The target is a DUF6673 domain-containing protein from Clostridia. Its binding site is a largely helical surface, where aliphatic and aromatic side chains lie among small residues and glutamates.

Target sequence: MMKDDLTIWHIHGLELPLDIEEADTVEKYEAALAQLEQDVPEDKSAGAAAYIRAYCKAFRTFYDTLFGEGTAEQIFSGIPDHARRYTAVYGEFLTFVAKQAAQSQAESMQLKKKYLPKGGRR

The binder is a 118-residue nanobody, which starts as: QVQLVESGGGMVQPGGSLRLSCAASGFDSDKYSHSWVRRAPGKGPEWVSTIGSPGFTRNYADSVKGRFTISRDNAKNTLYLQMNSLKPEDTALYYCAAQPGPSLFAHWGQGTQVTVSS

This is the structural model for those sequences.
């Protein structure tokens, strides 16, 4: 294939569709990010174990919101509540979104060049 | 209003270093992910690096791993890309992007030119 489908997130053997050019997806993604920001504990004042459990739960809620109930259980099957491992999965997710965003921007710029010429201007 | 302004580009010899800056205004950049994307002459965009929030993750394209470092200074609301061991293949216009949501609402700066040549 000349190009992979950038709207499919491949993680731990799963294929999870998320298309950031769909309005319903954008609304859901923005809401999920806002909720994640609220759910992630600010510090470890309640103790390290409580922090780790809340941290991991916040991300499980995030993926279930985006991809459907039960998705986080599949992503983290066999993985204990572990802050660095959950952070690593989130990094892969952000990379997936960033690649999709970069491609979408390039296509928008190409369309503007095609249909909005700048002849006569310096 | 969300604004991103890139700076720090320039001309360097192969093996040199540059540090790019992306000054953000209109939002708290520490609460969202940010990316560097580059566009070489005659080529499509190439994702370079992302720094994420929450969890403060850092990810890099294979072509720049070990040479580039993305970072954030929350007090200055500014992102950085430290580029070491630069190669002619790194020549490109470098854009900073904020991703407070999906790509339809990603904000892009005007870019800063990096030129690596003998």
């Amino acid at each position: 294939m000349m190009k992979d489908d950038l709207t499919i997130w491949h993680i731990h053997g799963l294929e999870l569709p998320l298309d950031i050019e769909e309005a319903d997806t954008v609304e859901k993604y923005e809401a999920a990010l806002a909720q994640l920001e609220q759910d992630v504990p600010e510090d470890k004042s309640a103790g390290a174990a409580a922090y780790i459990r809340a941290y991991c739960k916040a991300f499980r809620t995030f993926y279930d919101t985006l991809f459907g109930e039960g998705t986080a259980e599949q992503i983290f099957s066999g993985i204990p509540d572990h802050a660095r491992r959950y952070t690593a999965v989130y990094g892969e997710f952000l990379t997936f979104v960033a690649k999709q965003a970069a491609q979408s921007q390039a296509e928008s710029m190409q369309l503007k060049k095609k249909y909005l010429p700048k002849g006569g201007r310096r | 209003q969300v604004q991103l302004v890139e700076s720090g580009g320039g001309m360097v010899q192969p093996g040199g270093s540059l540090r790019l800056s992306c000054a953000a205004s209109g939002f708290d950049s520490d609460k969202y992910s940010h990316s560097w994307v580059r566009r070489a002459p005659g080529k499509g965009p190439e994702w370079v690096s992302t720094i994420g929030s929450p969890g403060f993750t850092r990810n890099y394209a294979d072509s720049v791993k070990g040479r580039f470092t993305i970072s954030r200074d929350n007090a200055k609301n500014t992102l950085y890309l430290q580029m070491n061991s630069l190669k002619p293949e790194d020549t490109a216009l470098y854009y900073c992007a904020a991703q407070p949501g999906p790509s339809l609402f990603a904000h892009w700066g005007q870019g800063t030119q990096v030129t690596v040549s003998s």

Numbering is sequential along each chain and follows no antibody scheme. All structures, and all gains, losses and ties in binding, are computed estimates rather than measurements.

Initially, the binder's framework residues V37, P45, W47 and W108 lie along the target helix from T95 to A106. CDR2 sits near target Y90 and G91, K31 of CDR1 pairs with target E37, and L104 of CDR3 reaches target I20 and V26. Each variant is made from, and compared with, the best design so far, called the parent sequence.

## Variant 1: P102T+A106F

The P102T+A106F form is predicted to perform better than the parent sequence. In CDR3, P102 only grazes target E30, whereas threonine rests against target L33 and A34. Binder A106 has no steady partner, but phenylalanine covers target V97, A98 and A101, a nonpolar patch suited to a ring. The binder's L104 backbone also gains a hydrogen bond to target E30. Neither swap can be credited alone, and both are carried forward.

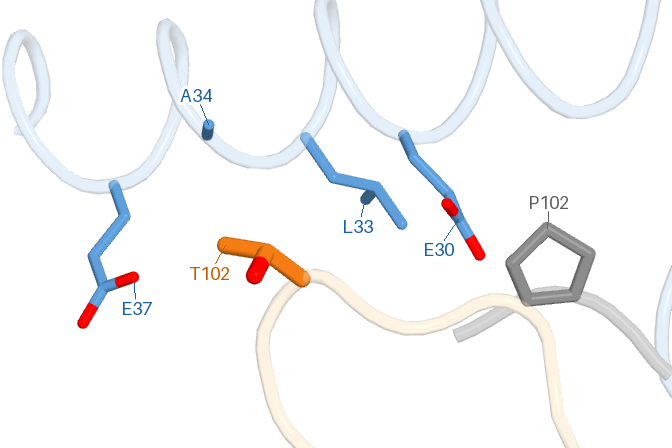
P102T near target E30, L33, A34 and E37, with the old binder laid onto the new pose (old side chain gray, new orange, target residues blue). The close-ups each come from a single predicted structure, whose polar contacts are dashed; the text counts only contacts that most of the models share.

## Variant 2: P54D+Q99P

With P54D+Q99P, the result is a far looser predicted binder. In the parent sequence, binder P54 nestles against target V40, F59 and Y90, and binder Q99 hydrogen-bonds to target Y29. The variant cannot be placed reliably. A charge in that hydrophobic patch, or a proline constraining CDR3, might be responsible.

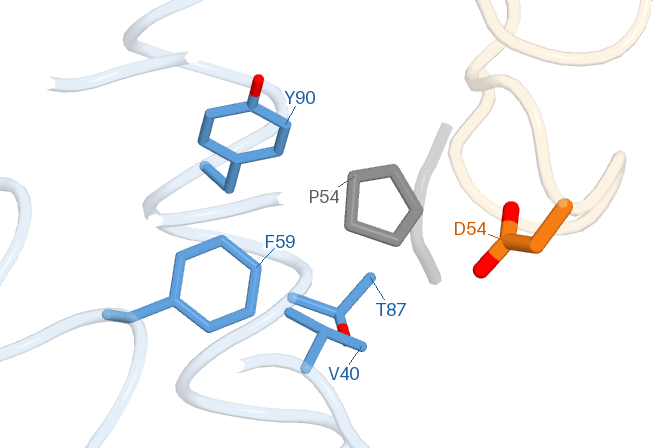
P54D laid onto the earlier pose, beside target V40, F59, T87 and Y90.

## Variant 3: F56R+S103R

The computed effect of F56R+S103R on binding is strongly unfavorable. Position 56 of CDR2, previously unengaged, forms a salt bridge with target E42, while binder position 103 loses its light touch on target E30. The nanobody adopts a different pose, so the new charge pair is not simply an addition to the old interface.

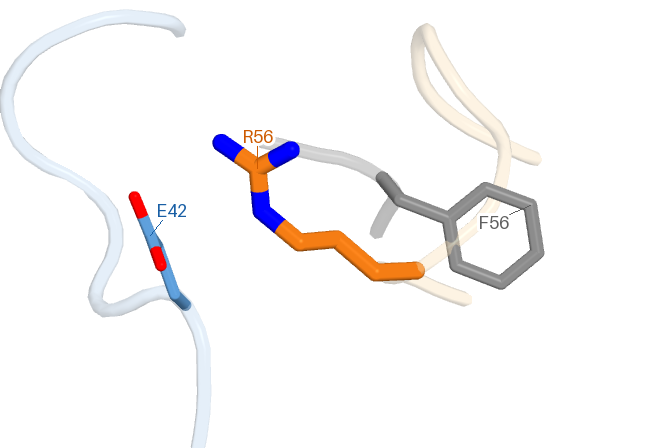
F56R and target E42, with the old binder laid onto the new pose.

## Variant 4: G52L

Built from the parent sequence, the G52L variant is modelled as the weaker binder. The CDR2 glycine skims target L94, while leucine presses on both G91 and L94 and the pose shifts. Hydrogen bonds appear elsewhere, but binder S33, P45 and P54 lose their respective contacts with target L94, A102 and V40. The original fit probably leaves too little room for leucine.

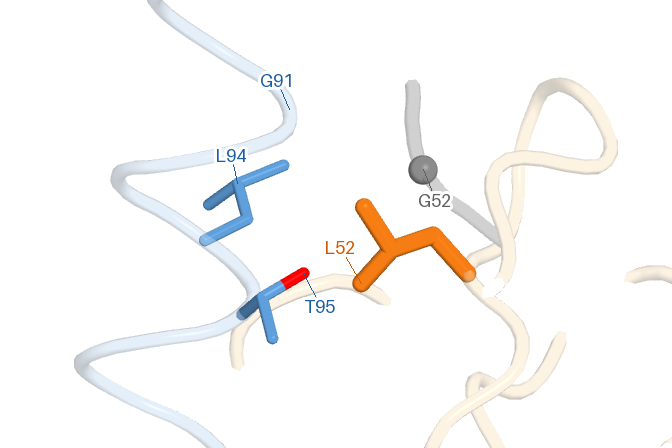
G52L beside target G91, L94 and T95.

## Variant 5: D28T+G101R

Against the target, D28T+G101R is expected to outperform the parent sequence. Position 28 of CDR1 has no lasting contact before or after. In CDR3, arginine replaces an unengaged glycine and forms a salt bridge with target E37. Binder T102 moves from target A34 to E37, and binder P54 leaves target V40 and F59. The charge pair is the likelier source of the gain, though it is not isolated. Both swaps are kept.

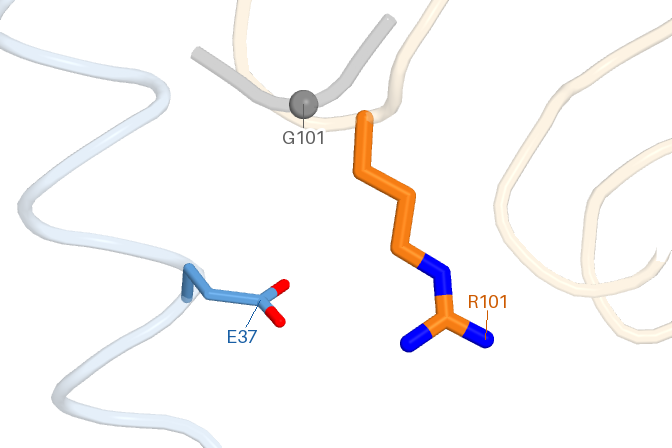
G101R beside target E37.

## Variant 6: T50S+R101W

The T50S+R101W pair gives a much looser binder in the prediction, with no dependable pose. In the parent sequence, T50 of CDR2 brushes target T95 and A98, and binder R101 pairs with target E37. Tryptophan cannot supply that positive charge, and serine removes a methyl group, so either swap could contribute.

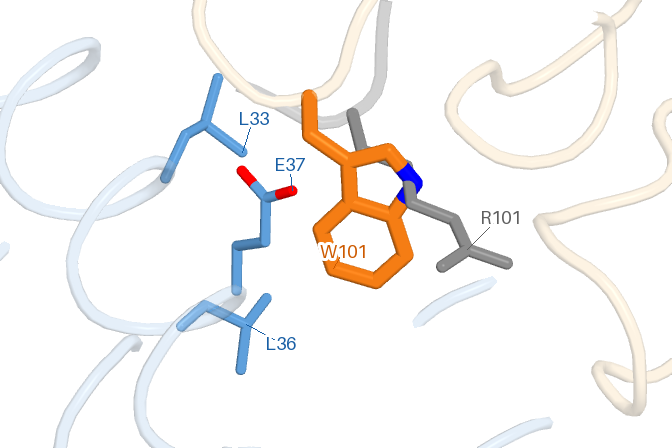
R101W beside target L33, L36 and E37.

## Variant 7: T57H+Q99M

For T57H+Q99M, the estimated effect on binding is highly unfavorable. Histidine keeps threonine's contacts with target T87 and G91 and adds A88. Methionine, like glutamine, only skirts target Y29, L94 and V97. Binder N59 gains hydrogen bonds, and binder R101 replaces T102 in leaning on target E37. These contacts do not explain so large a loss.

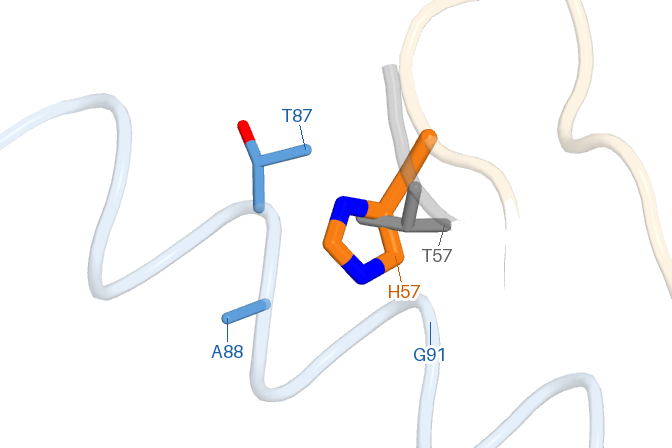
T57H beside target T87, A88 and G91.

## Variant 8: L104V+F106V

The L104V+F106V variant is predicted to be much the weaker binder. Binder V104 retains leucine's contacts with target I20, V26 and Y29, and the backbone hydrogen bond to E30. Binder V106, however, scarcely reaches target A101 and leaves V97 and A98, while binder T102 slips off target E37. Uncovering the nonpolar patch seems the main cost, although the swaps are not separated.

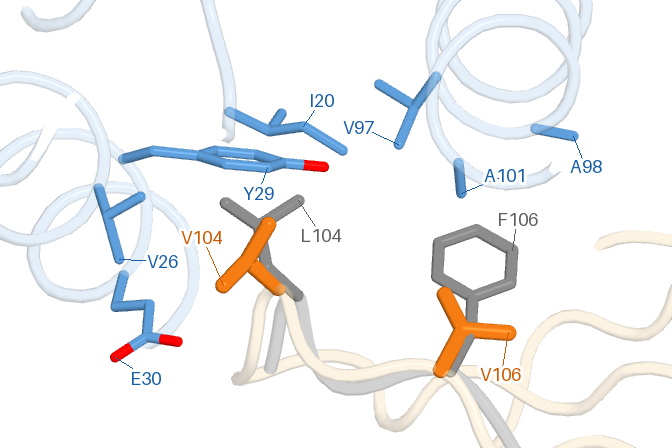
L104V+F106V among target I20, V26, Y29, E30, V97, A98 and A101.

## Variant 9: T50S

The T50S form performs far worse than the parent sequence in the model. Threonine's slight contacts with target T95 and A98 disappear. Binder T102 gains target A34, but binder W47 loses target K99, and binder T57 loses target T87 and G91. Since only a methyl group is removed, T50 probably helps position its neighbours. This swap might also account for the loss in variant 6.

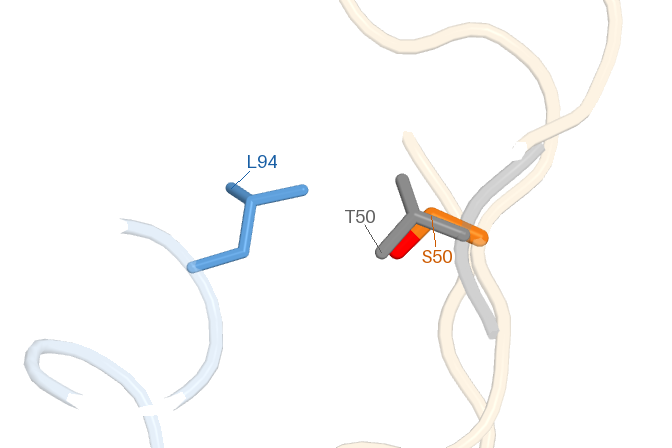
T50S near target L94, with the old binder laid onto the new pose.

## Variant 10: T50S+T102M

Combining the swaps T50S+T102M yields a far looser computed binder. Binder S50 again lacks a steady partner, and binder position 102 trades target E37 for A34. The pose shifts, separating binder P45 from target Q103 and A106 and breaking the hydrogen bond from binder L104 to target E30. Methionine does not rescue T50S, and its own effect is uncertain.

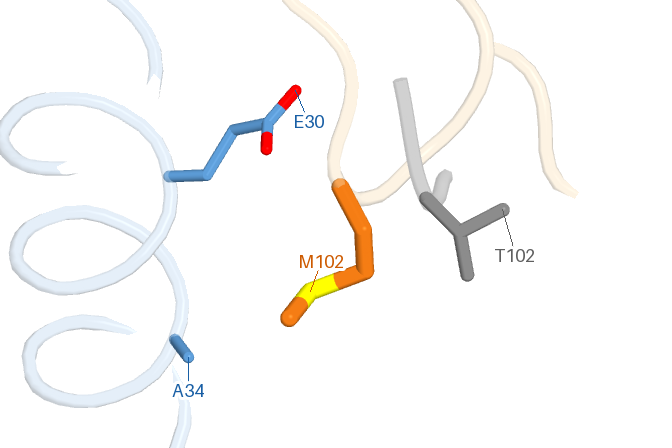
T102M near target E30 and A34, with the old binder laid onto the new pose.

## Variant 11: S33H

The predicted effect of S33H on binding is favorable. This CDR1 serine now hardly reaches target L94, whereas histidine lies against it, with no other contact changing. The larger ring plausibly fills a gap over the hydrophobic leucine. S33H joins the parent sequence.

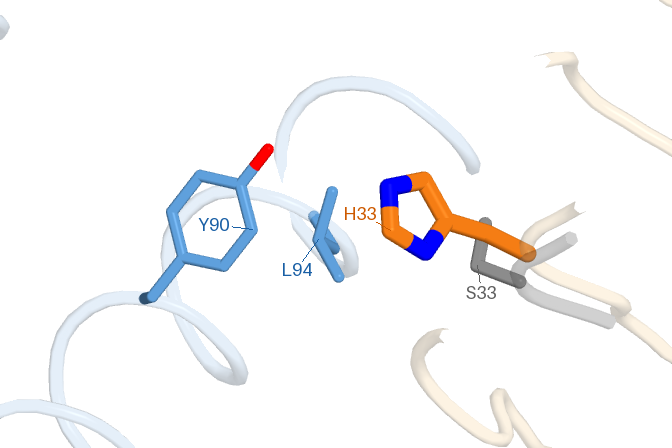
S33H beside target Y90 and L94.

## Variant 12: S103T

The S103T variant is modelled as neither stronger nor weaker than the parent sequence. Serine's hydrogen bond to target E30 gives way to glancing contacts with E30 and L33. That bond appears dispensable, or its loss is offset. The parent sequence keeps serine.

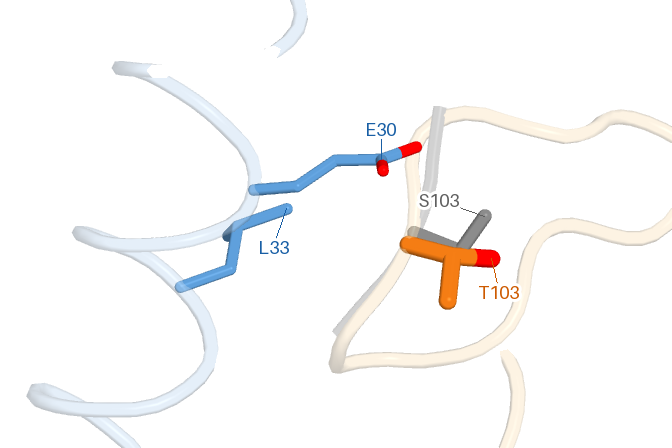
S103T beside target E30 and L33.

## Variant 13: R58K+Q99I

The R58K+Q99I form is expected to perform far worse. Binder position 58 stays unengaged, and I99 trades glutamine's light contacts with target Y29, L94 and V97 for a touch on A98. Binder F56 gains target F59 and Y90, while binder T57 and Y95 lose target G91 and M109, respectively. Proline, methionine and isoleucine at 99 all accompany large losses, suggesting that glutamine matters, though none is tested alone.

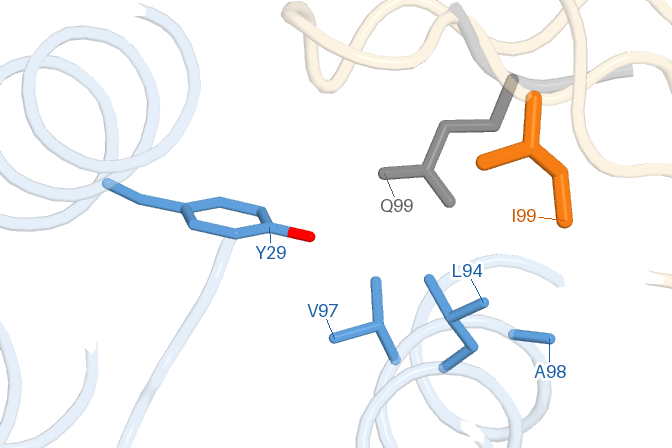
Q99I beside target Y29, L94, V97 and A98.

## Variant 14: G52L+S103T

With G52L+S103T, predicted binding is far looser than for the parent sequence. Leucine again meets target G91 and L94, and threonine again forfeits the hydrogen bond to target E30. Binder T57 and Y95 part from target G91 and M109. The earlier single swaps point to leucine's bulk as the likelier cause.

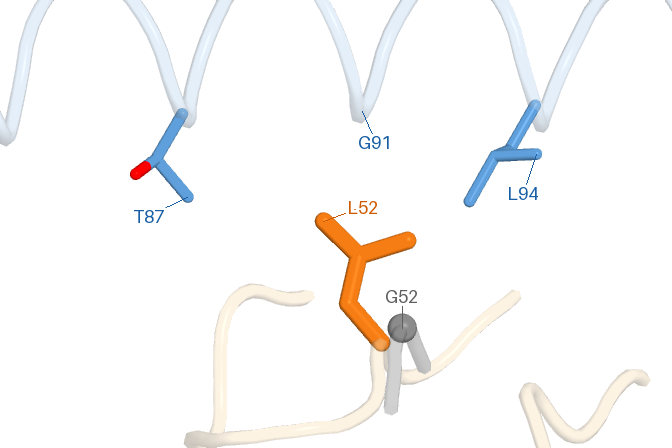
G52L beside target T87, G91 and L94.

## Variant 15: N59D+S103N

N59D+S103N has an unfavorable computed effect on binding. Either residue at binder position 59 lightly meets target G91, E92 and T95, but aspartate brings a negative charge that E92 may repel. Binder N103 rests on target E30 without serine's hydrogen bond, and binder Y95 loses target M109. The share of each swap is unresolved.

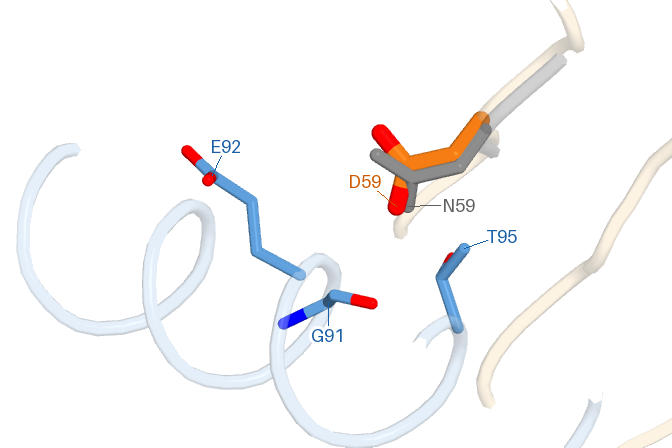
N59D beside target G91, E92 and T95.

## Variant 16: P54D+F105D

The P54D+F105D variant is predicted to bind about as strongly as the parent sequence, and is not adopted. Binder P54 by now has no steady contact, and aspartate just reaches target T87. Binder position 105 grazes target E30 either way. Such peripheral positions may tolerate charge. Binder T57, Y95 and S103 lose their links to target G91, M109 and E30, so those losses alone are weak explanations for earlier declines.

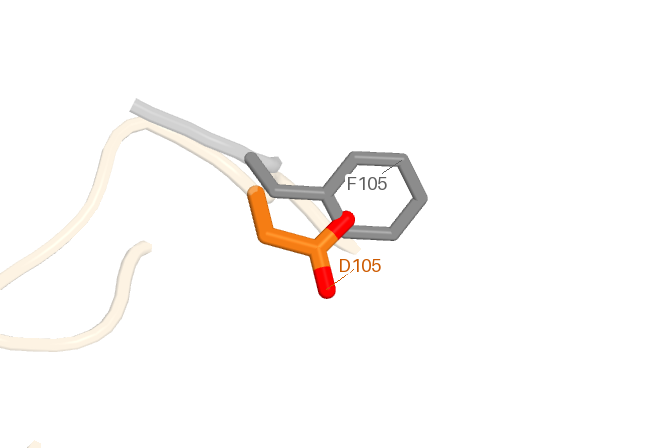
F105D, with no target residue near enough to be drawn.

## Variant 17: N59R+R101G

Against the target, N59R+R101G is computed to perform far worse. Binder R59 lies on target G91 and forms a salt bridge with E92, while glycine at 101 abolishes the bridge to target E37. Among other rearrangements, binder T102 returns from target E37 to A34. Together with variant 5, this suggests that the E37 pairing is valuable and that a bridge elsewhere does not replace it.

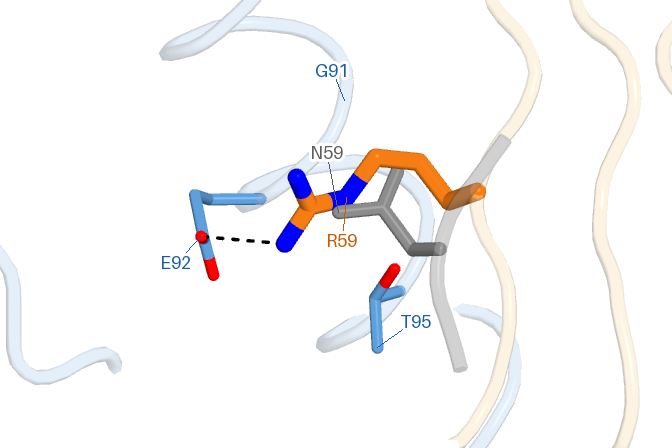
N59R beside target G91, E92 and T95.

## Variant 18: T57N+T102P

The T57N+T102P swaps produce a much looser modelled binder. Asparagine keeps threonine's contacts with target T87 and G91 and adds a hydrogen bond to the T87 backbone. Proline gives up target E37 and only brushes E30 and A34. Further hydrogen bonds form elsewhere, while binder P45 loses target Q103. Proline may constrain CDR3 unfavorably, consistent with variant 1, but T57N could also contribute.

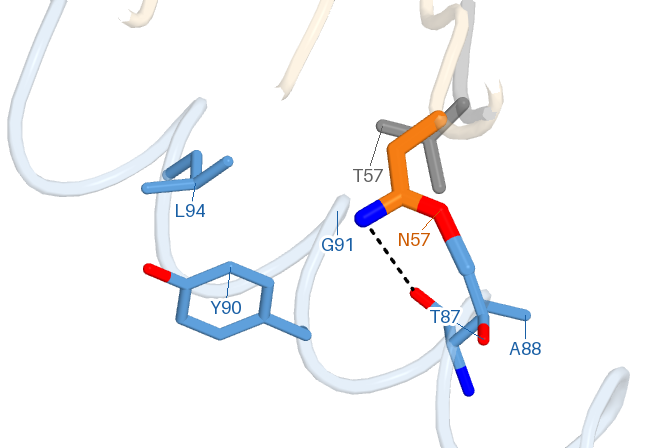
T57N beside target T87, A88, Y90, G91 and L94.

## What the target favors

The best design is variant 11, which carries S33H+D28T+G101R+P102T+A106F relative to the start. It is predicted to bind far better than the starting design, with a confidently modelled interface.

Final sequence: QVQLVESGGGMVQPGGSLRLSCAASGFTSDKYHHSWVRRAPGKGPEWVSTIGSPGFTRNYADSVKGRFTISRDNAKNTLYLQMNSLKPEDTALYYCAAQPRTSLFFHWGQGTQVTVSS

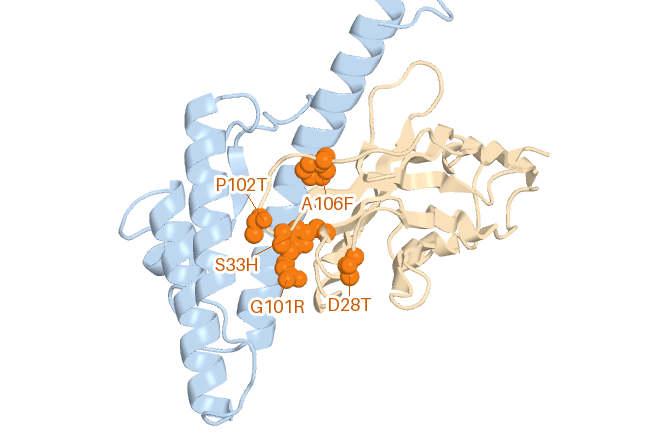
The final complex, with the target pale blue, the binder pale orange and side chains that differ from the start as orange spheres.

The predictions favor a CDR3 that serves both the acidic and the nonpolar parts of the site. This means arginine at 101 and threonine at 102 against target E37, leucine at 104 on target I20, V26 and Y29 with its backbone bonded to E30, and a large aromatic side chain at 106 over target V97, A98 and A101. These preferences are inferred from paired swaps, whereas the benefit of histidine at 33, on target L94, is isolated. The binder's framework residues V37, R39, P45, W47, Y95 and W108 line the target helix from T95 to M109, and binder T57 meets target T87 and G91.

The predictions also favor keeping binder T50 and G52, and probably Q99, despite their slight contacts. They tolerate threonine at 103 and, in the final background, aspartates at 54 and 105 together. They disfavor serine at 50 and leucine's bulk at 52 and, less certainly, loss of the charge at 101, proline at 102, a small side chain at 106 and an acid facing target E92. An added hydrogen bond or salt bridge is not enough when the existing fit is disturbed.